Interviewer: The target is a bacterial protein annotated as a predicted nucleotidyltransferase: MNHGLSEKTVEEIKGIFREHAEIDQAILYGSRAKGSYDAGSDIDIALVGNSLSLKDLLQIRIEIESLNLPYTVDLVLYHNIQSQDLIDHMNRVGRVIYDRDSRVK

The starting antibody Fv, numbered sequentially along each chain, is: VH: QVQLEQSGAEVKKPGSSVKVSCKASGPNFSRYLISWVRQAPGQGLEWMGRIFPMFGTTNYAQKFQGRVTFTADKSTATSYMELRSLKSEDTAVYYCARVDVSSDQTGMDVWGLGTTVTVSS VL: DIVMTQSPLSLPVIPGEPASISCRSSQSLLSRNGKNFLDWYLQKPGQSPQLLIYLASNRASGVPDRFSGSGSGTDFTLTISRVEAEDVGVYYCLQRLQTPAYTFGGGTKLEIK

In silico complex, binder last:
């Protein structure tokens, strides 16, 4: 993936997502999905899963913060996005970094 | 308001393939997960897999892995299921069904009318 | 794969009386966050399936309130408080916890006497 994150960082984040069956997919968007990032760029992730609550999102945030990553990880719930511009952005440049239904060996 | 229109019935010979279409009416096709479910005569429902058309990502039940391909065309809001190397036991009604990932309902809340595929020599 | 077992296989009822359909899974469907990944569907004669209940207990839009779902973990129940003639058909439970093989129960046929 051309998002400027180490394989270890991505796997640590995905490890947290695996513990939450409510997450169907995680979509990377923003500058890292476009390839226009710098070293300090945020990690913008939309969580797809329409059974996800705000309580679930807050818990996931807490768990990701415990990783002590040198990045700000911004999480949003996909079903809460009201901006059509953001939806269109994800359609163009979004990258699926986690898929619950995917078989990974 | 959303409807899934499926292609018509098919009669096929063993060893051939079939491609069933599923066209969604209404907006926001990019937000659907499209599942395919089949039902053999007198039998229950069997989940075959799903596609997320926004990214073209697919998941197939192990029983069908290698024989089925799901595709989607976002410009026409149409999903397709192609089943290859048909056998008589593939005779069934094939349904498409959606999950709207932006909805608070998490199940398959809209279904097509089904496409009957008959495999006989 | 998670095995879904429904009972009874056939359920003849008198209109106006209650009905109860059982679904049991070989493994717990309860997530870490307290959600049961179990849905109920009805297939009326000659029709496509329709969603009745999602996440064990939530009625889908447009479903009459005489339908209710209950249970947790491995044991789930669909209850119809007062059966009507239009409720005839085959009822299926579906587990959505284990991927990639979501599995349906074998079905329960509800018939009016």

Designer: All structures and binding outcomes here are predictions, with no measured affinities behind them.

Interviewer: What happens with VH Ser103 to Thr, VL Asn33 to Glu and VL Leu97 to Val?

Designer: They are predicted to impair binding greatly, and no reliable complex emerges. Originally, the backbones of VH Ser103 and VL Leu97 bond to target Asn50 and Arg100, respectively. VL Asn33 hydrogen-bonds to target His20 and Glu22 beside Asp56, so glutamate might be repelled there, though no substitution is isolated.

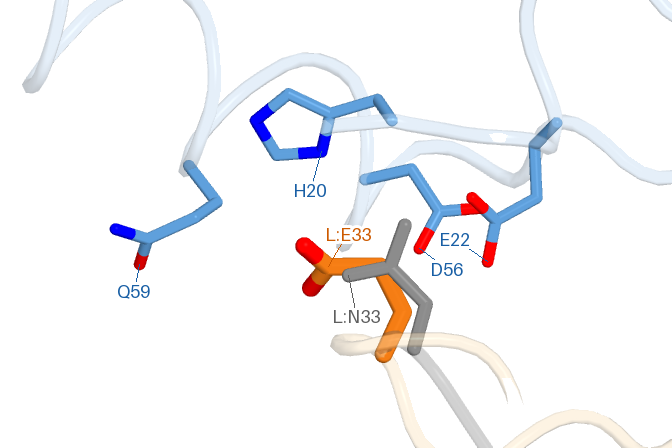
VL Asn33 to Glu near target His20, Glu22 and Asp56, with the old side chain gray, the new orange and the target blue. These views use one predicted model apiece and draw its polar contacts as dashes; the text counts only contacts that most of the models share.

Interviewer: And VL Ser31 to Asn alone?

Designer: That is expected to hurt badly. The serine hydrogen-bonds to target Glu22, and with asparagine the model finds no convincing placement. The site may need a small hydroxyl side chain.

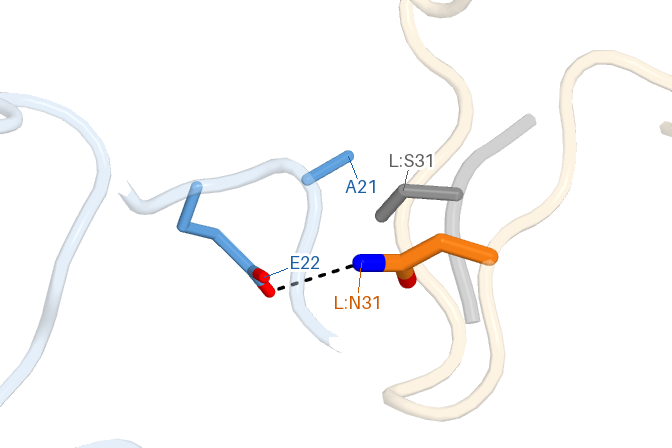
VL Ser31 to Asn beside target Ala21 and Glu22.

Interviewer: How about VH Ser30 to Tyr?

Designer: It is predicted to improve binding, making this the incumbent. Serine has no steady partner, whereas tyrosine reaches target Ile87. Covering that hydrophobic helix residue plausibly outweighs the packing that VH Arg31 and Met54 lose against target Tyr78.

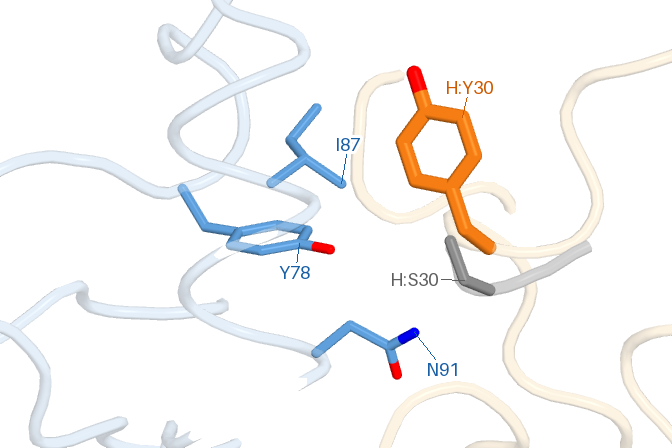
VH Ser30 to Tyr near target Tyr78, Ile87 and Asn91.

Interviewer: What does VH Thr106 to Ser do?

Designer: It is predicted to be neutral, and the incumbent stays. Threonine lies against target Asn50 and Ser51, while serine retains only Asn50, and VH Phe52 slips off target Val48. The methyl group seems dispensable.

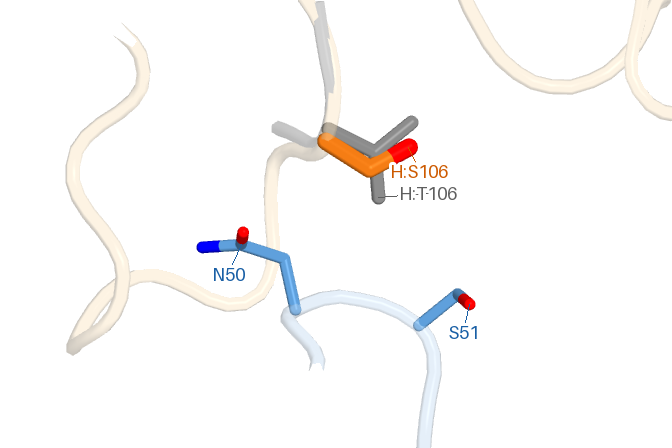
VH Thr106 to Ser beside target Asn50 and Ser51.

Interviewer: And VH Phe52 to Leu?

Designer: By the model, this design is much less likely to bind. The ring rests on target Gln25 and Val48, while leucine only grazes Gln25. Backbone bonds to target Asn50 and Arg100 also go, despite a new one to His79, suggesting a wider shift in this design.

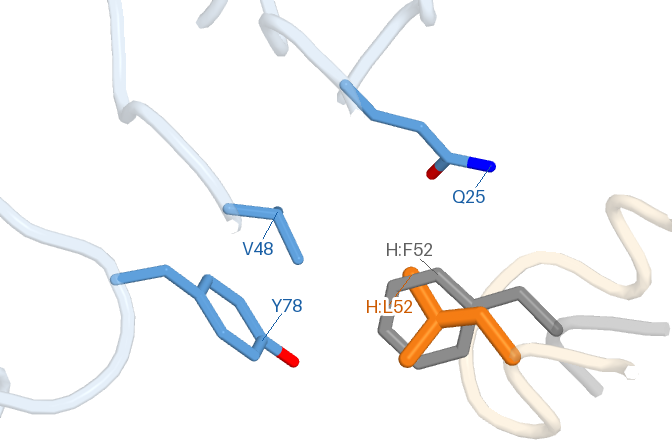
VH Phe52 to Leu near target Gln25, Val48 and Tyr78.

Interviewer: What about VH Thr57 to Phe?

Designer: It is predicted to be deleterious. Threonine hydrogen-bonds to target Gln25 and touches Val96. Phenylalanine packs against target Val96 and Asp99 but cannot make that bond, which extra contacts elsewhere apparently fail to replace.

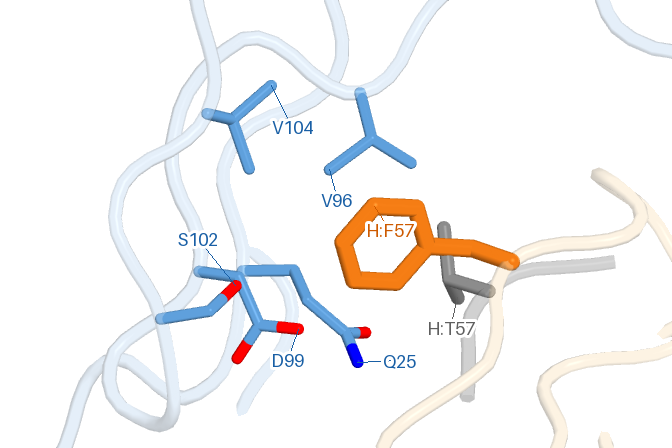
VH Thr57 to Phe near target Gln25, Val96 and Asp99.

Interviewer: Suppose we combine VH Phe52 to Trp, VL Ser31 to Asn and VL Ala101 to Gly?

Designer: Predicted binding is severely impaired, with no dependable pose. Tryptophan might crowd target Gln25 and Val48, and VL Ala101 has no steady contact to lose. But VL Asn31 is damaging alone, so the other substitutions cannot be judged.

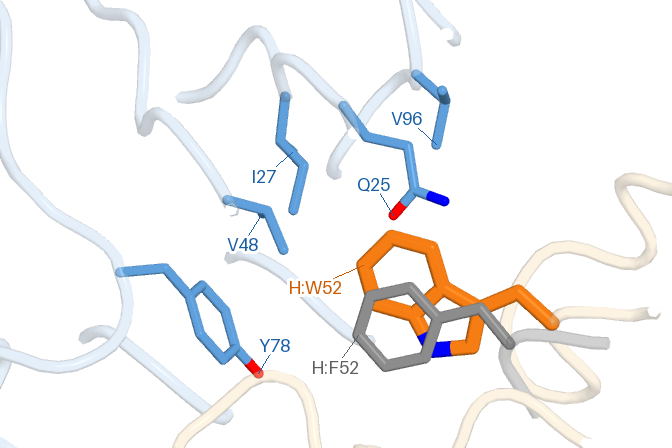
VH Phe52 to Trp near target Gln25, Val48 and Tyr78.

Interviewer: How do VH Ser103 to Ala and VL Ser31 to Pro fare?

Designer: They are predicted to be very harmful. VH Ala103 touches target His79 in place of the backbone bond to Asn50. VL Pro31 meets target Ala21 but has no hydroxyl for Glu22, and VL Asn33 loses target His20. Loosening both polar sites probably outweighs new contacts with target Tyr78.

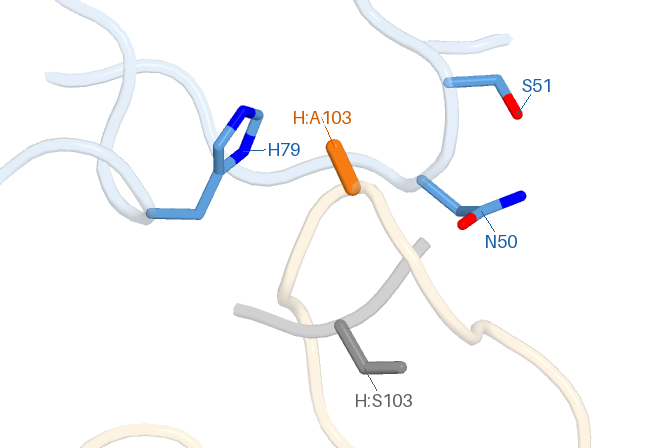
VH Ser103 to Ala near target Asn50, Ser51 and His79, with the old binder laid onto the new pose.

Interviewer: Next, VH Asp104 to Gly with VL Phe37 to Met?

Designer: The pair is expected to hurt. VH position 104 only brushes target Asn50 either way. VL Phe37 covers target Ala21 and Glu22, methionine only Glu22, and the salt bridge from VH Arg50 to target Asp101 disappears. Lost ring packing or a more flexible glycine loop could be responsible.

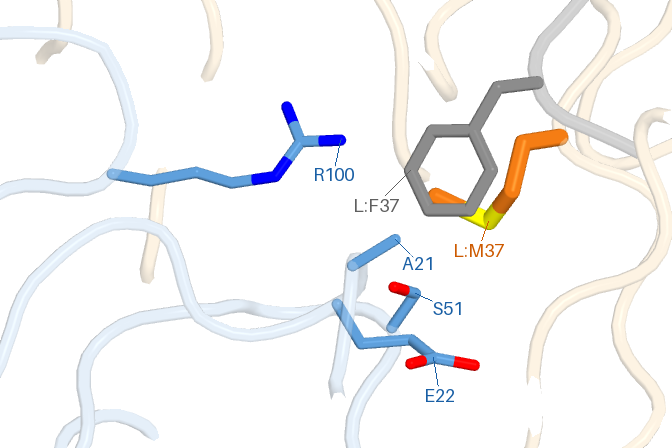
VL Phe37 to Met near target Ala21 and Glu22.

Interviewer: And VH Tyr30 to Val with VL Ser31 to Tyr?

Designer: Binding becomes far less likely, by the model, and no trustworthy complex forms. Valine may be too short to reach target Ile87, and tyrosine too bulky to reproduce serine's bond to target Glu22.

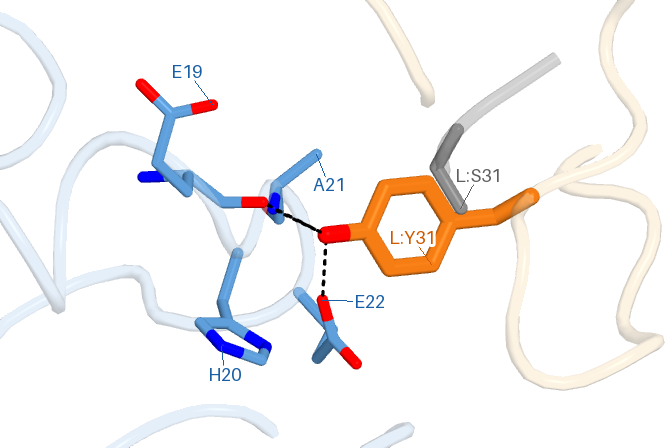
VL Ser31 to Tyr near target His20, Ala21 and Glu22.

Interviewer: What of VH Ser102 to Glu and VL Arg32 to Lys?

Designer: Together they are predicted to impair binding. VH position 102 stays marginal, near target His79. VL Arg32 forms salt bridges with target Glu19 and Glu63, whereas lysine hardly reaches Glu19. Arginine's length and broad charged tip may matter beyond charge alone.

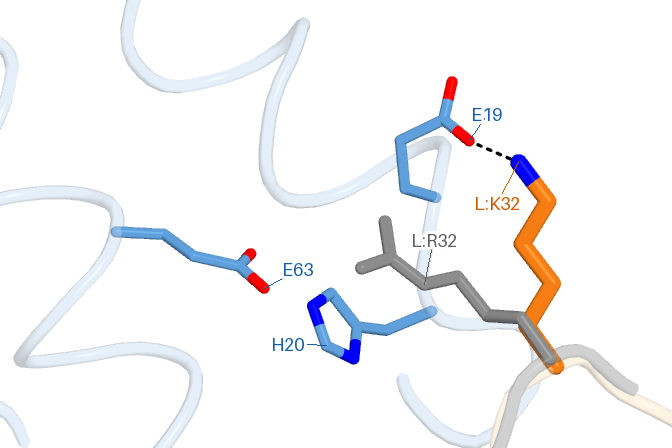
VL Arg32 to Lys near target Glu19 and Glu63.

Interviewer: Then VH Asn59 to Ile with VL Lys35 to Ser?

Designer: That is predicted to be harmful. Isoleucine still touches target Asp101 but drops asparagine's bond to its backbone, and VH Arg50 loses its bridge there. Serine gives up lysine's salt bridges to target Glu22 and Asp56, a plausible cost even though VL Asn33 gains a bond to Asp56.

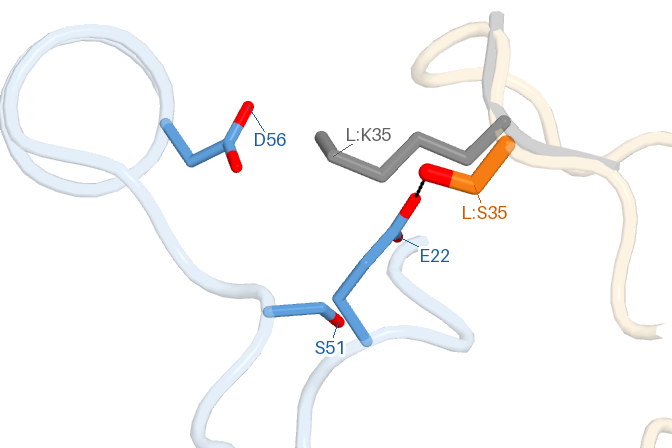
VL Lys35 to Ser near target Glu22, Ser51 and Asp56.

Interviewer: How about VH Phe55 to Leu, VL Arg96 to Asp and VL Thr99 to Ser?

Designer: These are expected to hurt greatly, leaving the pose uncertain. In the incumbent, VH Phe55 covers hydrophobic target Ile27 and Val96, while VL Arg96 and Thr99 bond to the target loop around Arg100. Leucine offers less surface and aspartate reverses a charge, but their effects cannot be separated.

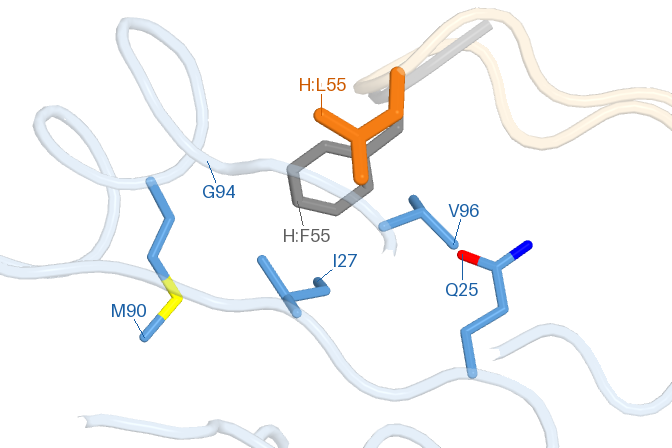
VH Phe55 to Leu near target Ile27, Gly94 and Val96.

Interviewer: And VH Phe52 to Asn with VL Phe37 to Arg?

Designer: The prediction is strongly deleterious, without a credible complex. The VH ring packs against target Gln25 and Val48, the VL ring against Ala21 and Glu22. Polar replacements may suit those partly nonpolar surfaces poorly.

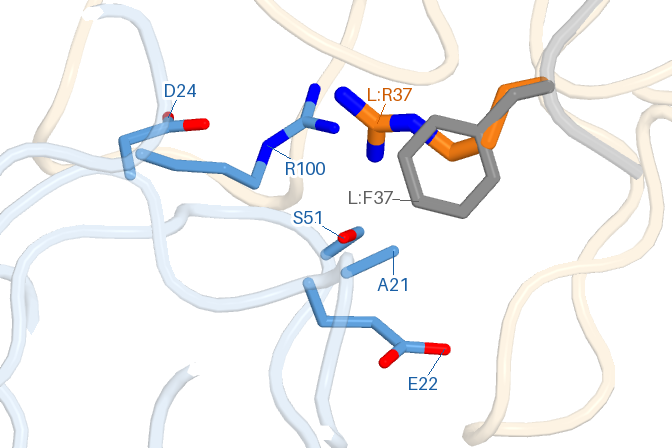
VL Phe37 to Arg near target Ala21, Glu22 and Asp24, with the variant laid onto the earlier pose.

Interviewer: What follows from Ser31 to Arg, Ala101 to Asp and Tyr102 to Trp, all in VL?

Designer: They are predicted to impair binding sharply, and the placement is unreliable. Arginine replaces the small partner of target Glu22, tryptophan removes the tyrosine bonding to target Arg100 and Asp101, and aspartate adds charge where there is no steady contact. Any could contribute.

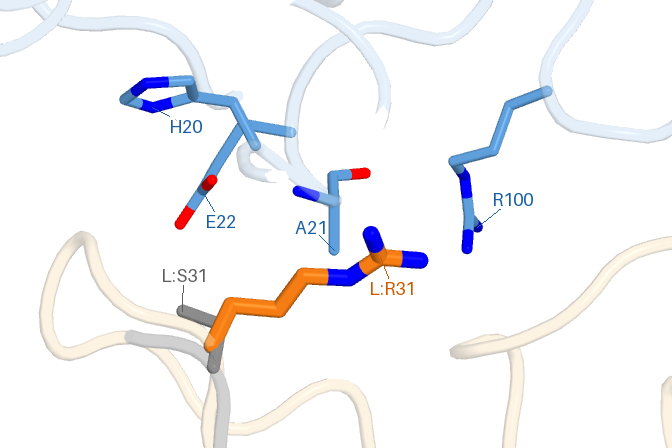
VL Ser31 to Arg near target His20, Ala21 and Glu22, with the variant laid onto the earlier pose.

Interviewer: What about Asn59 to Thr and Thr106 to Ser, both in VH?

Designer: They are predicted to be beneficial, and both join Tyr30 in the incumbent. VH Thr59 packs against target Asp101 without asparagine's hydrogen bond, and VH Ser106 keeps only target Asn50. VH Tyr30 gains a bond to target Gln84, while other links to Asp99 and Asn50 vanish. Since Ser106 alone is neutral, Thr59 or the pairing seems responsible, but the contacts do not show why.

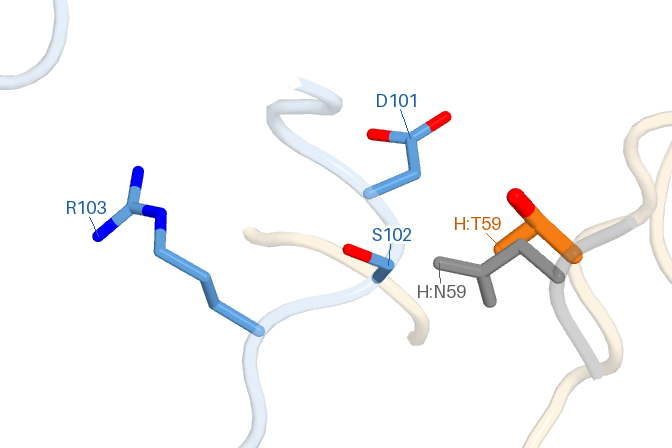
VH Asn59 to Thr near target Asp101, Ser102 and Arg103.

Interviewer: And VH Arg31 to Ser, VL Phe37 to Tyr and VL Leu97 to Ile?

Designer: By the model, binding is much less likely, with no settled pose. VH Arg31 only skims target Tyr78 beforehand. The added hydroxyl might crowd target Ala21 and Glu22, or isoleucine's branching might disturb the backbone bond to target Arg100.

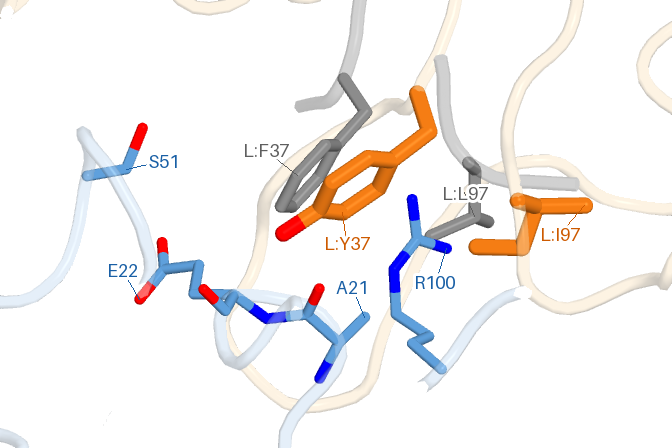
VL Phe37 to Tyr and VL Leu97 to Ile near target Ala21, Glu22 and Arg100.

Interviewer: How do VH Phe52 to Leu, VH Ser102 to His and VL Arg96 to Gly turn out?

Designer: They are predicted to be helpful, and all are kept. VH Leu52 now preserves the packing on target Val48, while VH His102 and VL Gly96 trade faint contacts for no steady ones. VH Asn28 takes over the bond to target Gln84, VH Tyr30 meets Asn91, and the VH Arg31 backbone bonds to Tyr78, although VH Asp100 and Val101 lose contacts. Leucine alone is very harmful in the earlier incumbent, so its effect seems to depend on context.

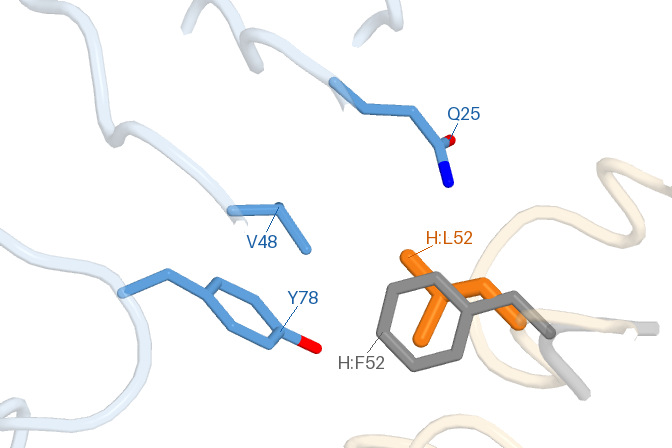
VH Phe52 to Leu near target Gln25, Val48 and Tyr78.

Interviewer: Which design is best overall?

Designer: This one, with a confidently modelled interface and far better predicted binding than the start. It carries VH Tyr30, Leu52, Thr59, His102 and Ser106, plus VL Gly96: VH: QVQLEQSGAEVKKPGSSVKVSCKASGPNFYRYLISWVRQAPGQGLEWMGRILPMFGTTTYAQKFQGRVTFTADKSTATSYMELRSLKSEDTAVYYCARVDVHSDQSGMDVWGLGTTVTVSS VL: DIVMTQSPLSLPVIPGEPASISCRSSQSLLSRNGKNFLDWYLQKPGQSPQLLIYLASNRASGVPDRFSGSGSGTDFTLTISRVEAEDVGVYYCLQGLQTPAYTFGGGTKLEIK

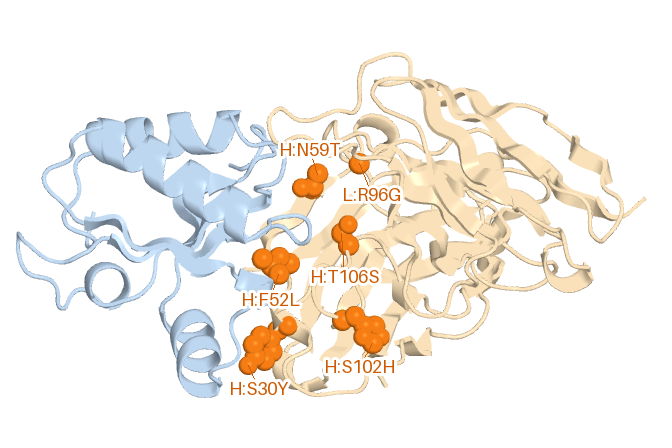
The final complex, with the target pale blue, the binder pale orange and side chains differing from the start as orange spheres.

Interviewer: What does this target want from a binder?

Designer: The predictions favor hydrogen-bond donors and positive charges facing target Glu19, Glu22, Asp56 and Glu63: small Ser31, neutral Asn33, and basic Arg32 and Lys35 in VL, with Phe37 packing alongside. In VH, they favor Tyr30 reaching the target helix around Ile87 and Asn91, Phe55 over Ile27 and Val96, Thr57 bonding to Gln25, and Arg50 pairing with Asp24 and Asp99. VH position 52 suits a hydrophobic side chain against target Val48, with leucine acceptable only in the later combination.

The clearest things to avoid are asparagine at VL position 31, where every replacement tried accompanies a large predicted loss, and phenylalanine at VH position 57. With less certainty, because those substitutions come in groups, the predictions also disfavor replacing VL Phe37 or weakening the positive charges facing the target's acidic patch.